# Designing a minibinder against UPF0738 protein CWS01_01545

A tyrosine on one of the target's strands offers a binder both an aromatic ring to lean on and a hydroxyl to hydrogen-bond with. It belongs to the Bacillaceae UPF0738 protein CWS01_01545, and our binder is a helical miniprotein of 77 residues.

Target sequence: MNKKLQIIKAELMEKELILSVDQSIPFDHIKAAGQMLVDSDDISFIYLLETDDQYVYLVIAKEYWSEIKESKELGVPVYISNGSEKIALEQFLEELDYLIQNIEGNGNYGEEMEKAVEAAFIQK

Starting binder: GNSKSERDQKREIISEARKKGMSPKETMAAVKVFEKTKQPEKIISAIKGSDGSDFEKKLKEENPELFKIYKEILKSQ

The predicted pose of the binder on its target:
Amino acid sequence: MNKKLQIIKAELMEKELILSVDQSIPFDHIKAAGQMLVDSDDISFIYLLETDDQYVYLVIAKEYWSEIKESKELGVPVYISNGSEKIALEQFLEELDYLIQNIEGNGNYGEEMEKAVEAAFIQK
Amino acid sequence: GNSKSERDQKREIISEARKKGMSPKETMAAVKVFEKTKQPEKIISAIKGSDGSDFEKKLKEENPELFKIYKEILKSQ
Repeated sequence: MNKKLQIIKAELMEKELILSVDQSIPFDHIKAAGQMLVDSDDISFIYLLETDDQYVYLVIAKEYWSEIKESKELGVPVYISNGSEKIALEQFLEELDYLIQNIEGNGNYGEEMEKAVEAAFIQK
Repeated sequence: GNSKSERDQKREIISEARKKGMSPKETMAAVKVFEKTKQPEKIISAIKGSDGSDFEKKLKEENPELFKIYKEILKSQ
């Protein structure tokens, strides 16, 4: 499980949110898995991407959560892009909503993660 | 043929693991055990029977062969 992709830029457009990743990463063997995890140690969400034989972890760090909240409020799809290709992150909003609901009031996620999610997605 | 059903079973494993606070590493190892063995019920049973910190112990007690595969996957990660 060892390959992670870092977001380098989040751009909210009129009809979509684009999460840019490293330009050198080809997308021709990558697809969206439609599942999201919580990483309480890094205070991040992980969206799962699949290659032919392993998962790749798209790390959704806290610094991008404001754009993601806004895209959720607008109801626009979320994509990753390497500059020349883009992939729709299927089930992104559904998985995010599920995790936010599960984190609320759940001590197994850790206090720091719970507070961060509440501040970013639930309060105001 | 069963990509939608398989996706639903992975989602259930991930969801149950998340309710128990399992780490991403543990959760994905459990998913890979499912992918290799196609026995989601046994994996989900061990998750539901744990409190998040003892999933490995529950899996070993209930299903030693699945536990062995799980440990091999964990070491390769």

All structures and binding changes here are computed predictions, not experimental observations.

That tyrosine is the target's Y55, touched at the outset by the binder's K10, M28, V31 and E35. Each step makes swaps in the running best binder, and they carry forward only if the prediction improves.

## Step 1: R11W/T27W

Q: The binder's R11, in helix 1, lies against target Q35 and forms a salt bridge with E95. Its T27, in helix 2, grazes target L37. What do two tryptophans do?

A: Computed binding goes down sharply, and no reliable bound arrangement emerges. The lost charge, the added bulk or both could be responsible.

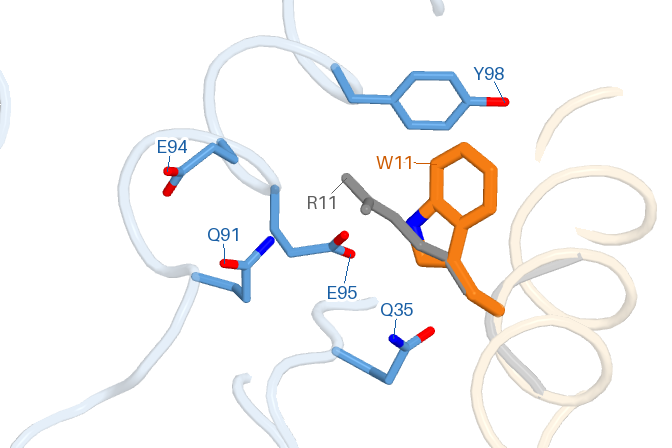
R11W overlaid on the earlier pose near Q35, E95 and Y98, with the old side chain gray, the new one orange and target residues blue. Only one of the repeated predictions is pictured each time, with dashes for its possible hydrogen bonds; the text goes by what most predictions agree on, which may be fewer bonds.

## Step 2: T27W

Q: What if only T27, at the edge of target L37, becomes tryptophan?

A: This is a poorer predicted binder, though less severely so than the pair. Its placement is uncertain, perhaps because the indole lacks room.

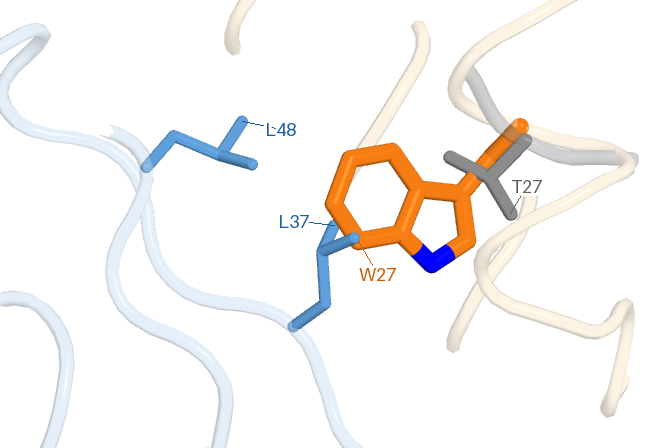
T27W overlaid on the earlier pose, beside target L37 and L48.

## Step 3: S15A

Q: S15, in binder helix 1, hydrogen-bonds to target Y98. What happens without the serine's hydroxyl?

A: Computed binding holds about level. Alanine only brushes Y98, which suggests the hydrogen bond adds little.

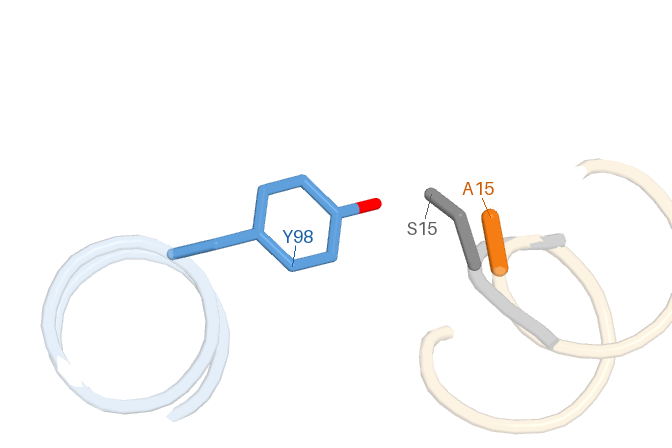
S15A beside target Y98.

## Step 4: S15A/T27Y

Q: Suppose we again remove the bond to target Y98, and also replace T27, beside target L37, with tyrosine?

A: The modelled interface deteriorates, leaving no dependable pose. Since S15A alone is neutral, suspicion falls on another large ring at position 27.

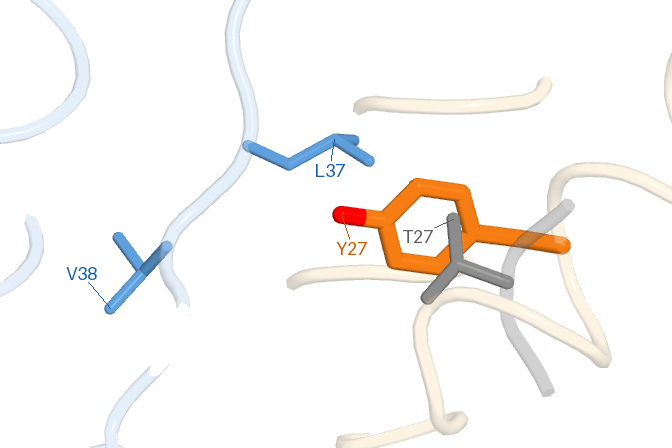
T27Y near target L37 and V38.

## Step 5: E35Q

Q: E35, in binder helix 2, hydrogen-bonds to target Y55. How does its uncharged counterpart fare?

A: The prediction scarcely moves. The glutamine makes no lasting contact, and binder V31 also leaves Y55, so both contacts seem dispensable.

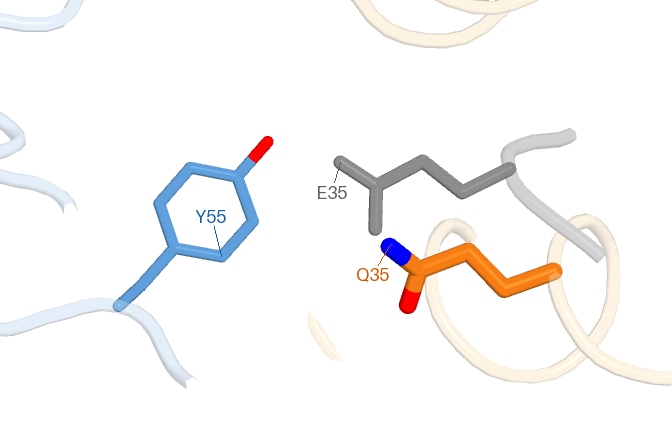
E35Q beside target Y55.

## Step 6: R11W/K19E

Q: In helix 1, R11 meets target Q35 and E95, while K19 skims target Y98, N106, N108 and Y109. What comes of changing both?

A: Computed binding stays much the same. W11 keeps the Q35 contact without the salt bridge, and E19 hydrogen-bonds to Y98. Either both swaps are mild or one offsets the other.

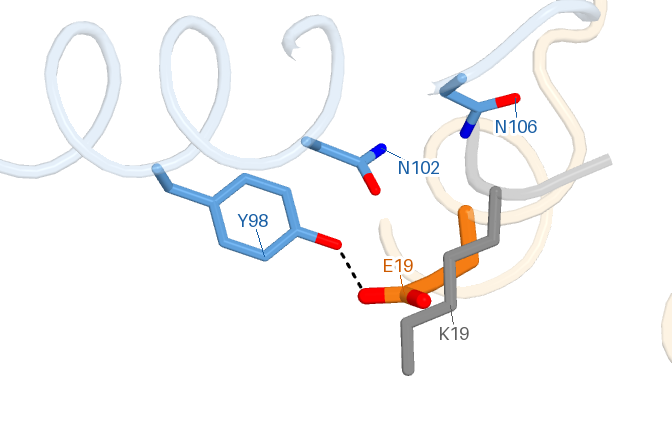
K19E among target Y98, N102 and N106.

## Step 7: R7D/K25E

Q: R7, in helix 1, lightly touches target A33 and G34, while K25, in helix 2, has no regular partner. What if both turn acidic?

A: Computed binding goes down, and the binder finds no convincing position. Added negative charge may suit this acid-rich site poorly, but neither swap is isolated.

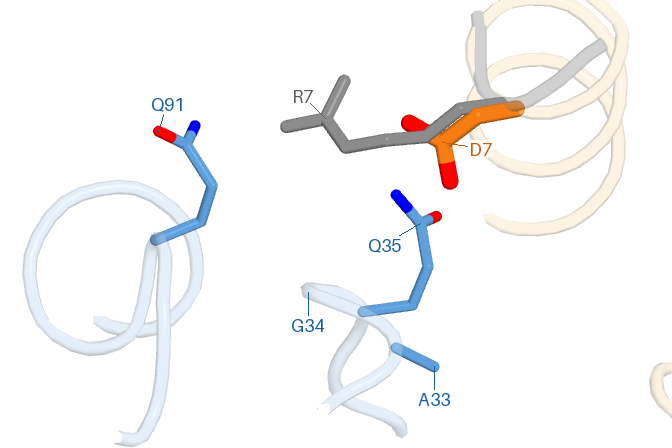
R7D overlaid on the earlier pose, near target A33, G34 and Q35.

## Step 8: R7E

Q: How about changing R7 alone, putting glutamate beside target A33 and G34?

A: The result is a poorer predicted binder with an unsettled pose. The arginine's charge or reach may matter more than its faint contacts imply.

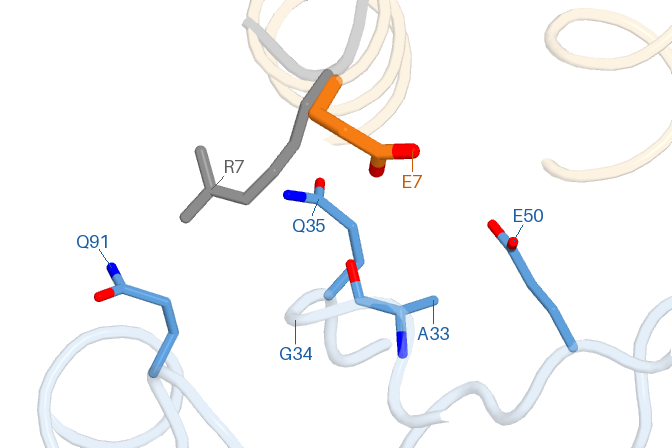
R7E overlaid on the earlier pose, near target A33, G34, Q35 and E50.

## Step 9: V31D

Q: V31, in binder helix 2, rests on target Y55. What does aspartate do there?

A: The modelled interface deteriorates, with no clear docking. Step 5 loses this contact harmlessly, so the likelier cost is putting a charge against an aromatic ring.

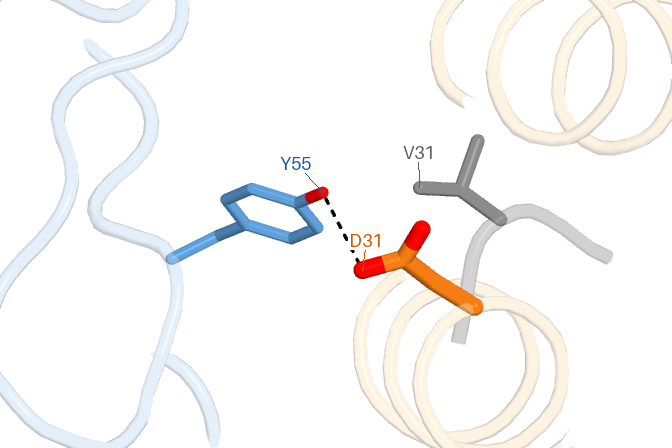
V31D beside target Y55.

## Step 10: K20H

Q: K20, in helix 1, just reaches target N108. Does histidine make a difference?

A: Computed binding drops, and the pose becomes doubtful. So slight a contact does not explain the loss.

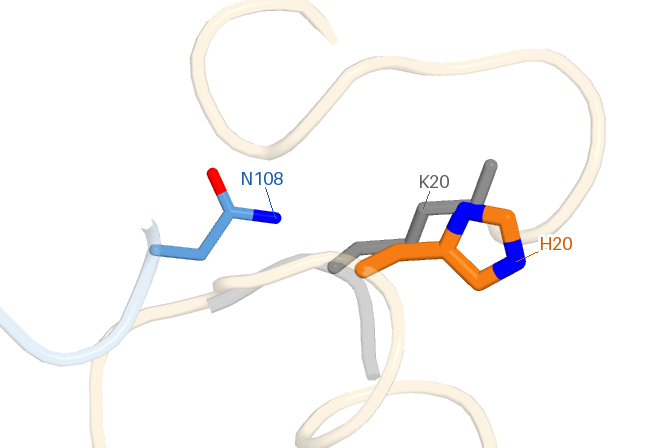
K20H overlaid on the earlier pose, beside target N108.

## Step 11: R7H

Q: Back at R7, on the fringe of target A33 and G34, what about a mostly neutral histidine?

A: It makes a poorer predicted binder that cannot be placed reliably. Acid repulsion therefore cannot explain every result here, and arginine itself probably contributes.

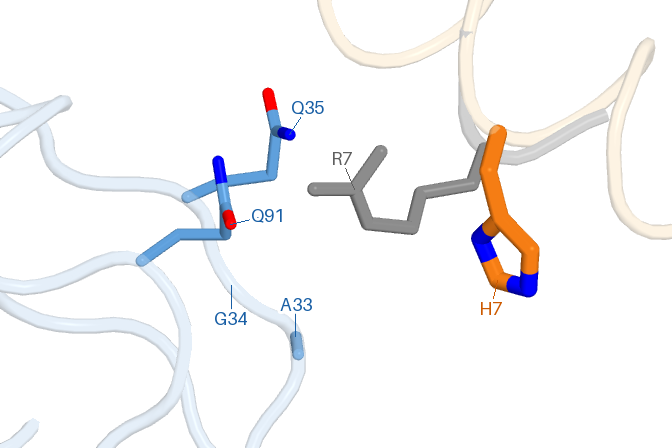
R7H overlaid on the earlier pose, near target A33, G34 and Q35.

## Step 12: E35D

Q: What if binder E35, hydrogen-bonded to target Y55, keeps its charge but shortens by one carbon?

A: Computed binding goes down, without a trustworthy pose. Glutamine loses the bond at no cost, so the trouble may be a misplaced charge or aspartate's weaker taste for helices.

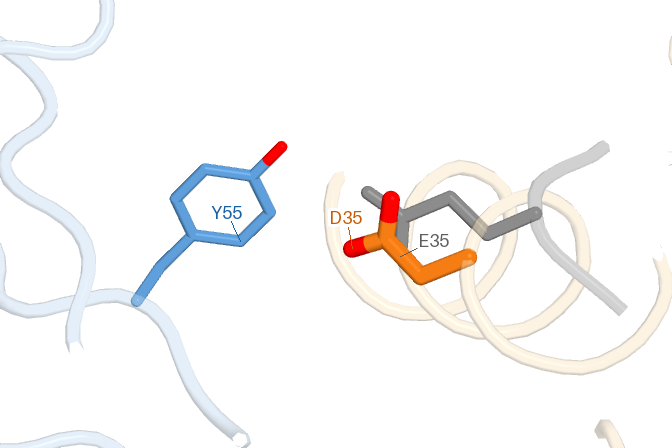
E35D beside target Y55.

## Step 13: S76H

Q: S76, in binder helix 5, has no consistent contact with the target. What does histidine bring?

A: The modelled interface is about as good as before, and the starting design remains the running best. H76 forms a backbone-to-backbone hydrogen bond with target M1, while binder V31 slips off Y55. A bond to a chain end, often flexible, may be worth little.

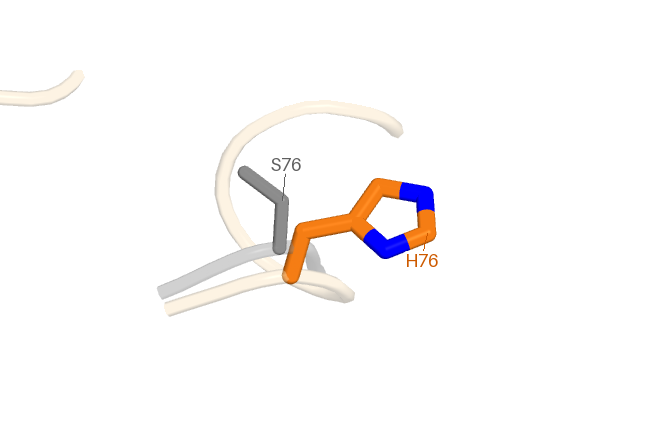
S76H, with no target residue near enough to draw.

## Step 14: M28E

Q: M28, in binder helix 2, nestles among target L37, L48, Y55 and Y57. How does glutamate, of similar length, compare?

A: The modelled interface deteriorates, and no firm pose remains. These leucines and tyrosines probably cannot repay a carboxylate for shedding its water.

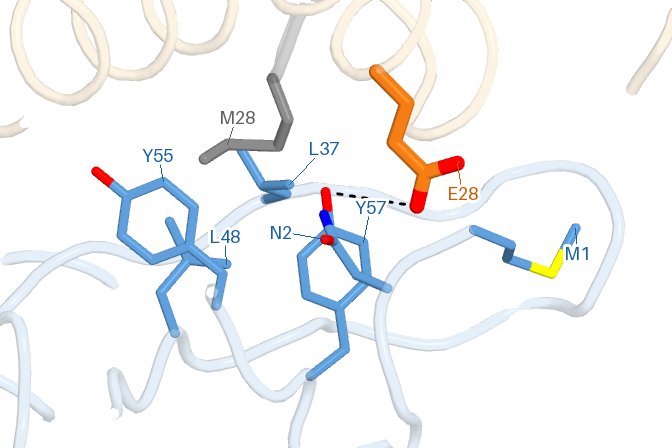
M28E near target L37, L48, Y55 and Y57.

## Step 15: R18Q

Q: R18, in binder helix 1, hydrogen-bonds to the backbone of target M36, leans on L99 and shares a backbone hydrogen bond with Y109. What happens with glutamine?

A: Computed binding goes up sharply, and R18Q enters the running best. Q18 fits against target L37, V38 and Y109 and hydrogen-bonds to the V38 backbone. An amide can both donate and accept hydrogen bonds, so it plausibly suits this strand while avoiding a buried charge.

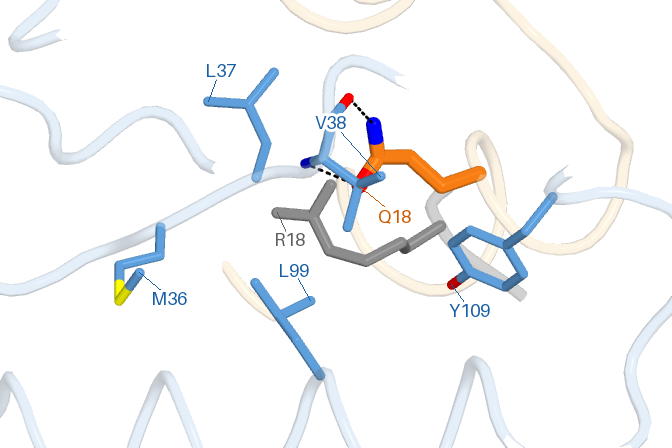
R18Q among target M36, L37, V38, L99 and Y109.

## Step 16: M28I/K32E

Q: In helix 2, M28 covers target L37, L48, Y55 and Y57, and K32 grazes Y55. What do isoleucine and glutamate change?

A: Predicted binding is essentially unchanged, so neither is kept. I28 retains methionine's partners, E32 lies against Y55, and binder I14 reaches L37. The patch seems to accept another nonpolar side chain.

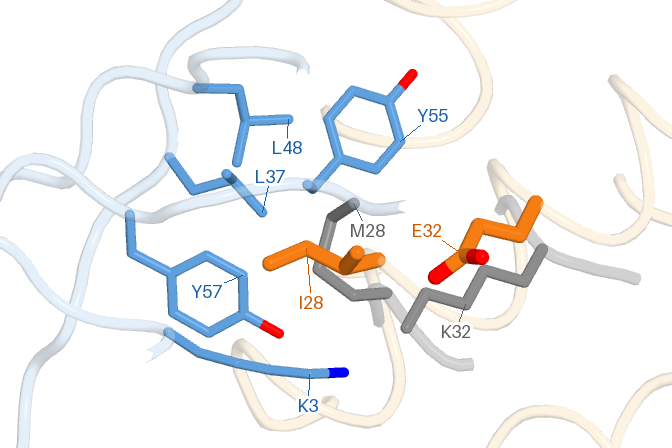
M28I/K32E near target L37, L48, Y55 and Y57.

## Step 17: S23D/S53K

Q: The binder's S23 and S53 sit in loops, neither in steady touch with the target. What follows from giving them charges?

A: The modelled interface improves, and both swaps join the running best. Neither new residue holds a target contact. Binder I14 settles onto L37, but it does so without benefit in step 16, so the contacts leave this gain unexplained.

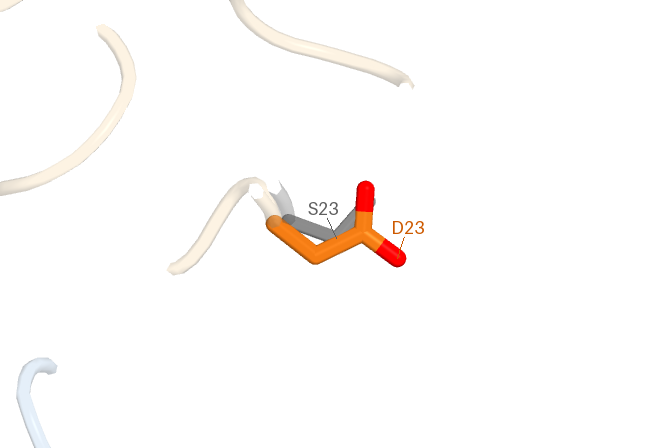
S23D, with no target residue within drawing range.

## Step 18: P24A

Q: P24, at the start of binder helix 2, presses on target L37, D39 and I46. How does the smaller alanine do?

A: It gives a better predicted binder, which becomes the running best. A24 keeps only D39, binder K19 gains a backbone hydrogen bond with target N106, and binder D23 approaches the like-charged target D41. Removing the rigid ring may let the binder seat more comfortably despite that repulsion.

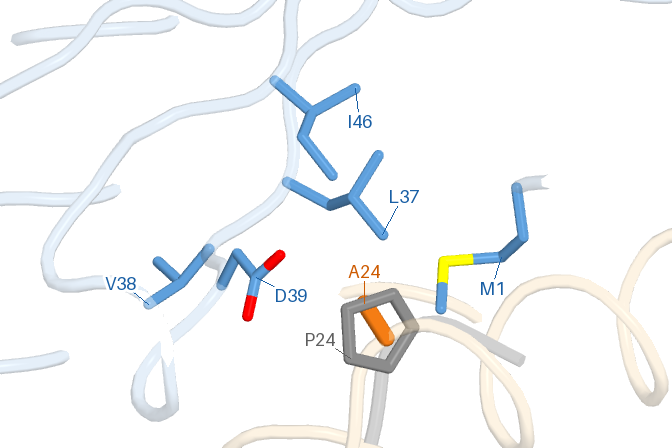
P24A near target L37, V38, D39 and I46.

## Step 19: K20A/M28K

Q: Binder K20 brushes target N108, and M28 sits on target L37, L48, Y55 and Y57. What if we remove one lysine and introduce another?

A: Computed binding falls steeply, and the pair is dropped. The binder adopts a different pose, where A20 has no stable partner. K28 forms a salt bridge with target E50, hydrogen-bonds to the T51 backbone and lies along D52, D53, Q54 and Y55. Abandoning the nonpolar patch is a likely cost, although K20A may contribute.

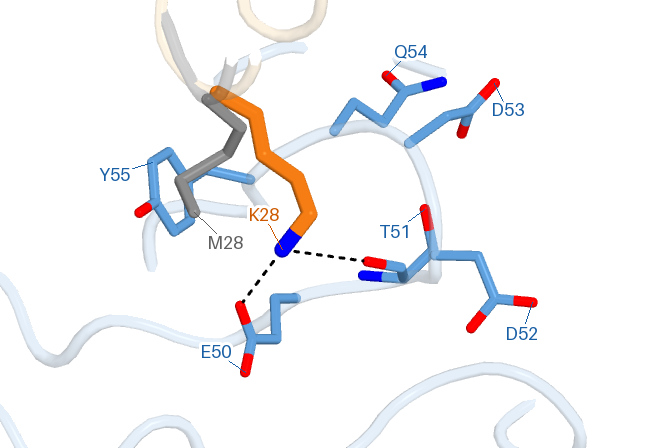
M28K with the old binder overlaid on the new pose, near target E50 through Y55.

## What this target wants

The best design overall carries R18Q/S23D/P24A/S53K and is a far better predicted binder than the start, with a confidently modelled interface.

Final binder: GNSKSERDQKREIISEAQKKGMDAKETMAAVKVFEKTKQPEKIISAIKGSDGKDFEKKLKEENPELFKIYKEILKSQ

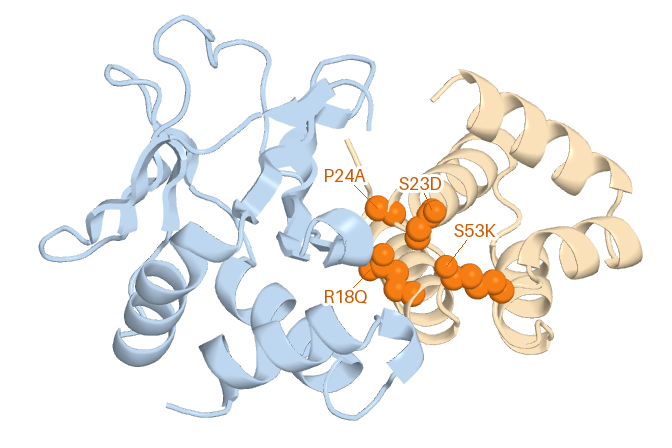
The final complex, with the target pale blue, the binder pale orange and side chains that differ from the start as orange spheres.

The predictions favor a binder whose first two helices gather around target L37. They prefer glutamine to arginine at binder position 18, bonded to the backbone of target V38, and a nonpolar residue at 28, methionine or isoleucine, over target L37, L48, Y55 and Y57. Alanine beats proline at 24, and the loop swaps S23D/S53K help as a pair.

Around that core, they favor keeping the binder's R7, which finally meets target Q35, along with K20 and the compact T27. Binder R11 pairs with target E94 and E95, S15 bonds to Y98, and K10 and E35 bond to Y55, although positions 11, 15 and 35 each tolerate a replacement in some variant.

The predictions disfavor large rings at binder position 27, a charge at 28, aspartate at 31 or 35, acids at 7, and histidine at 7 or 20.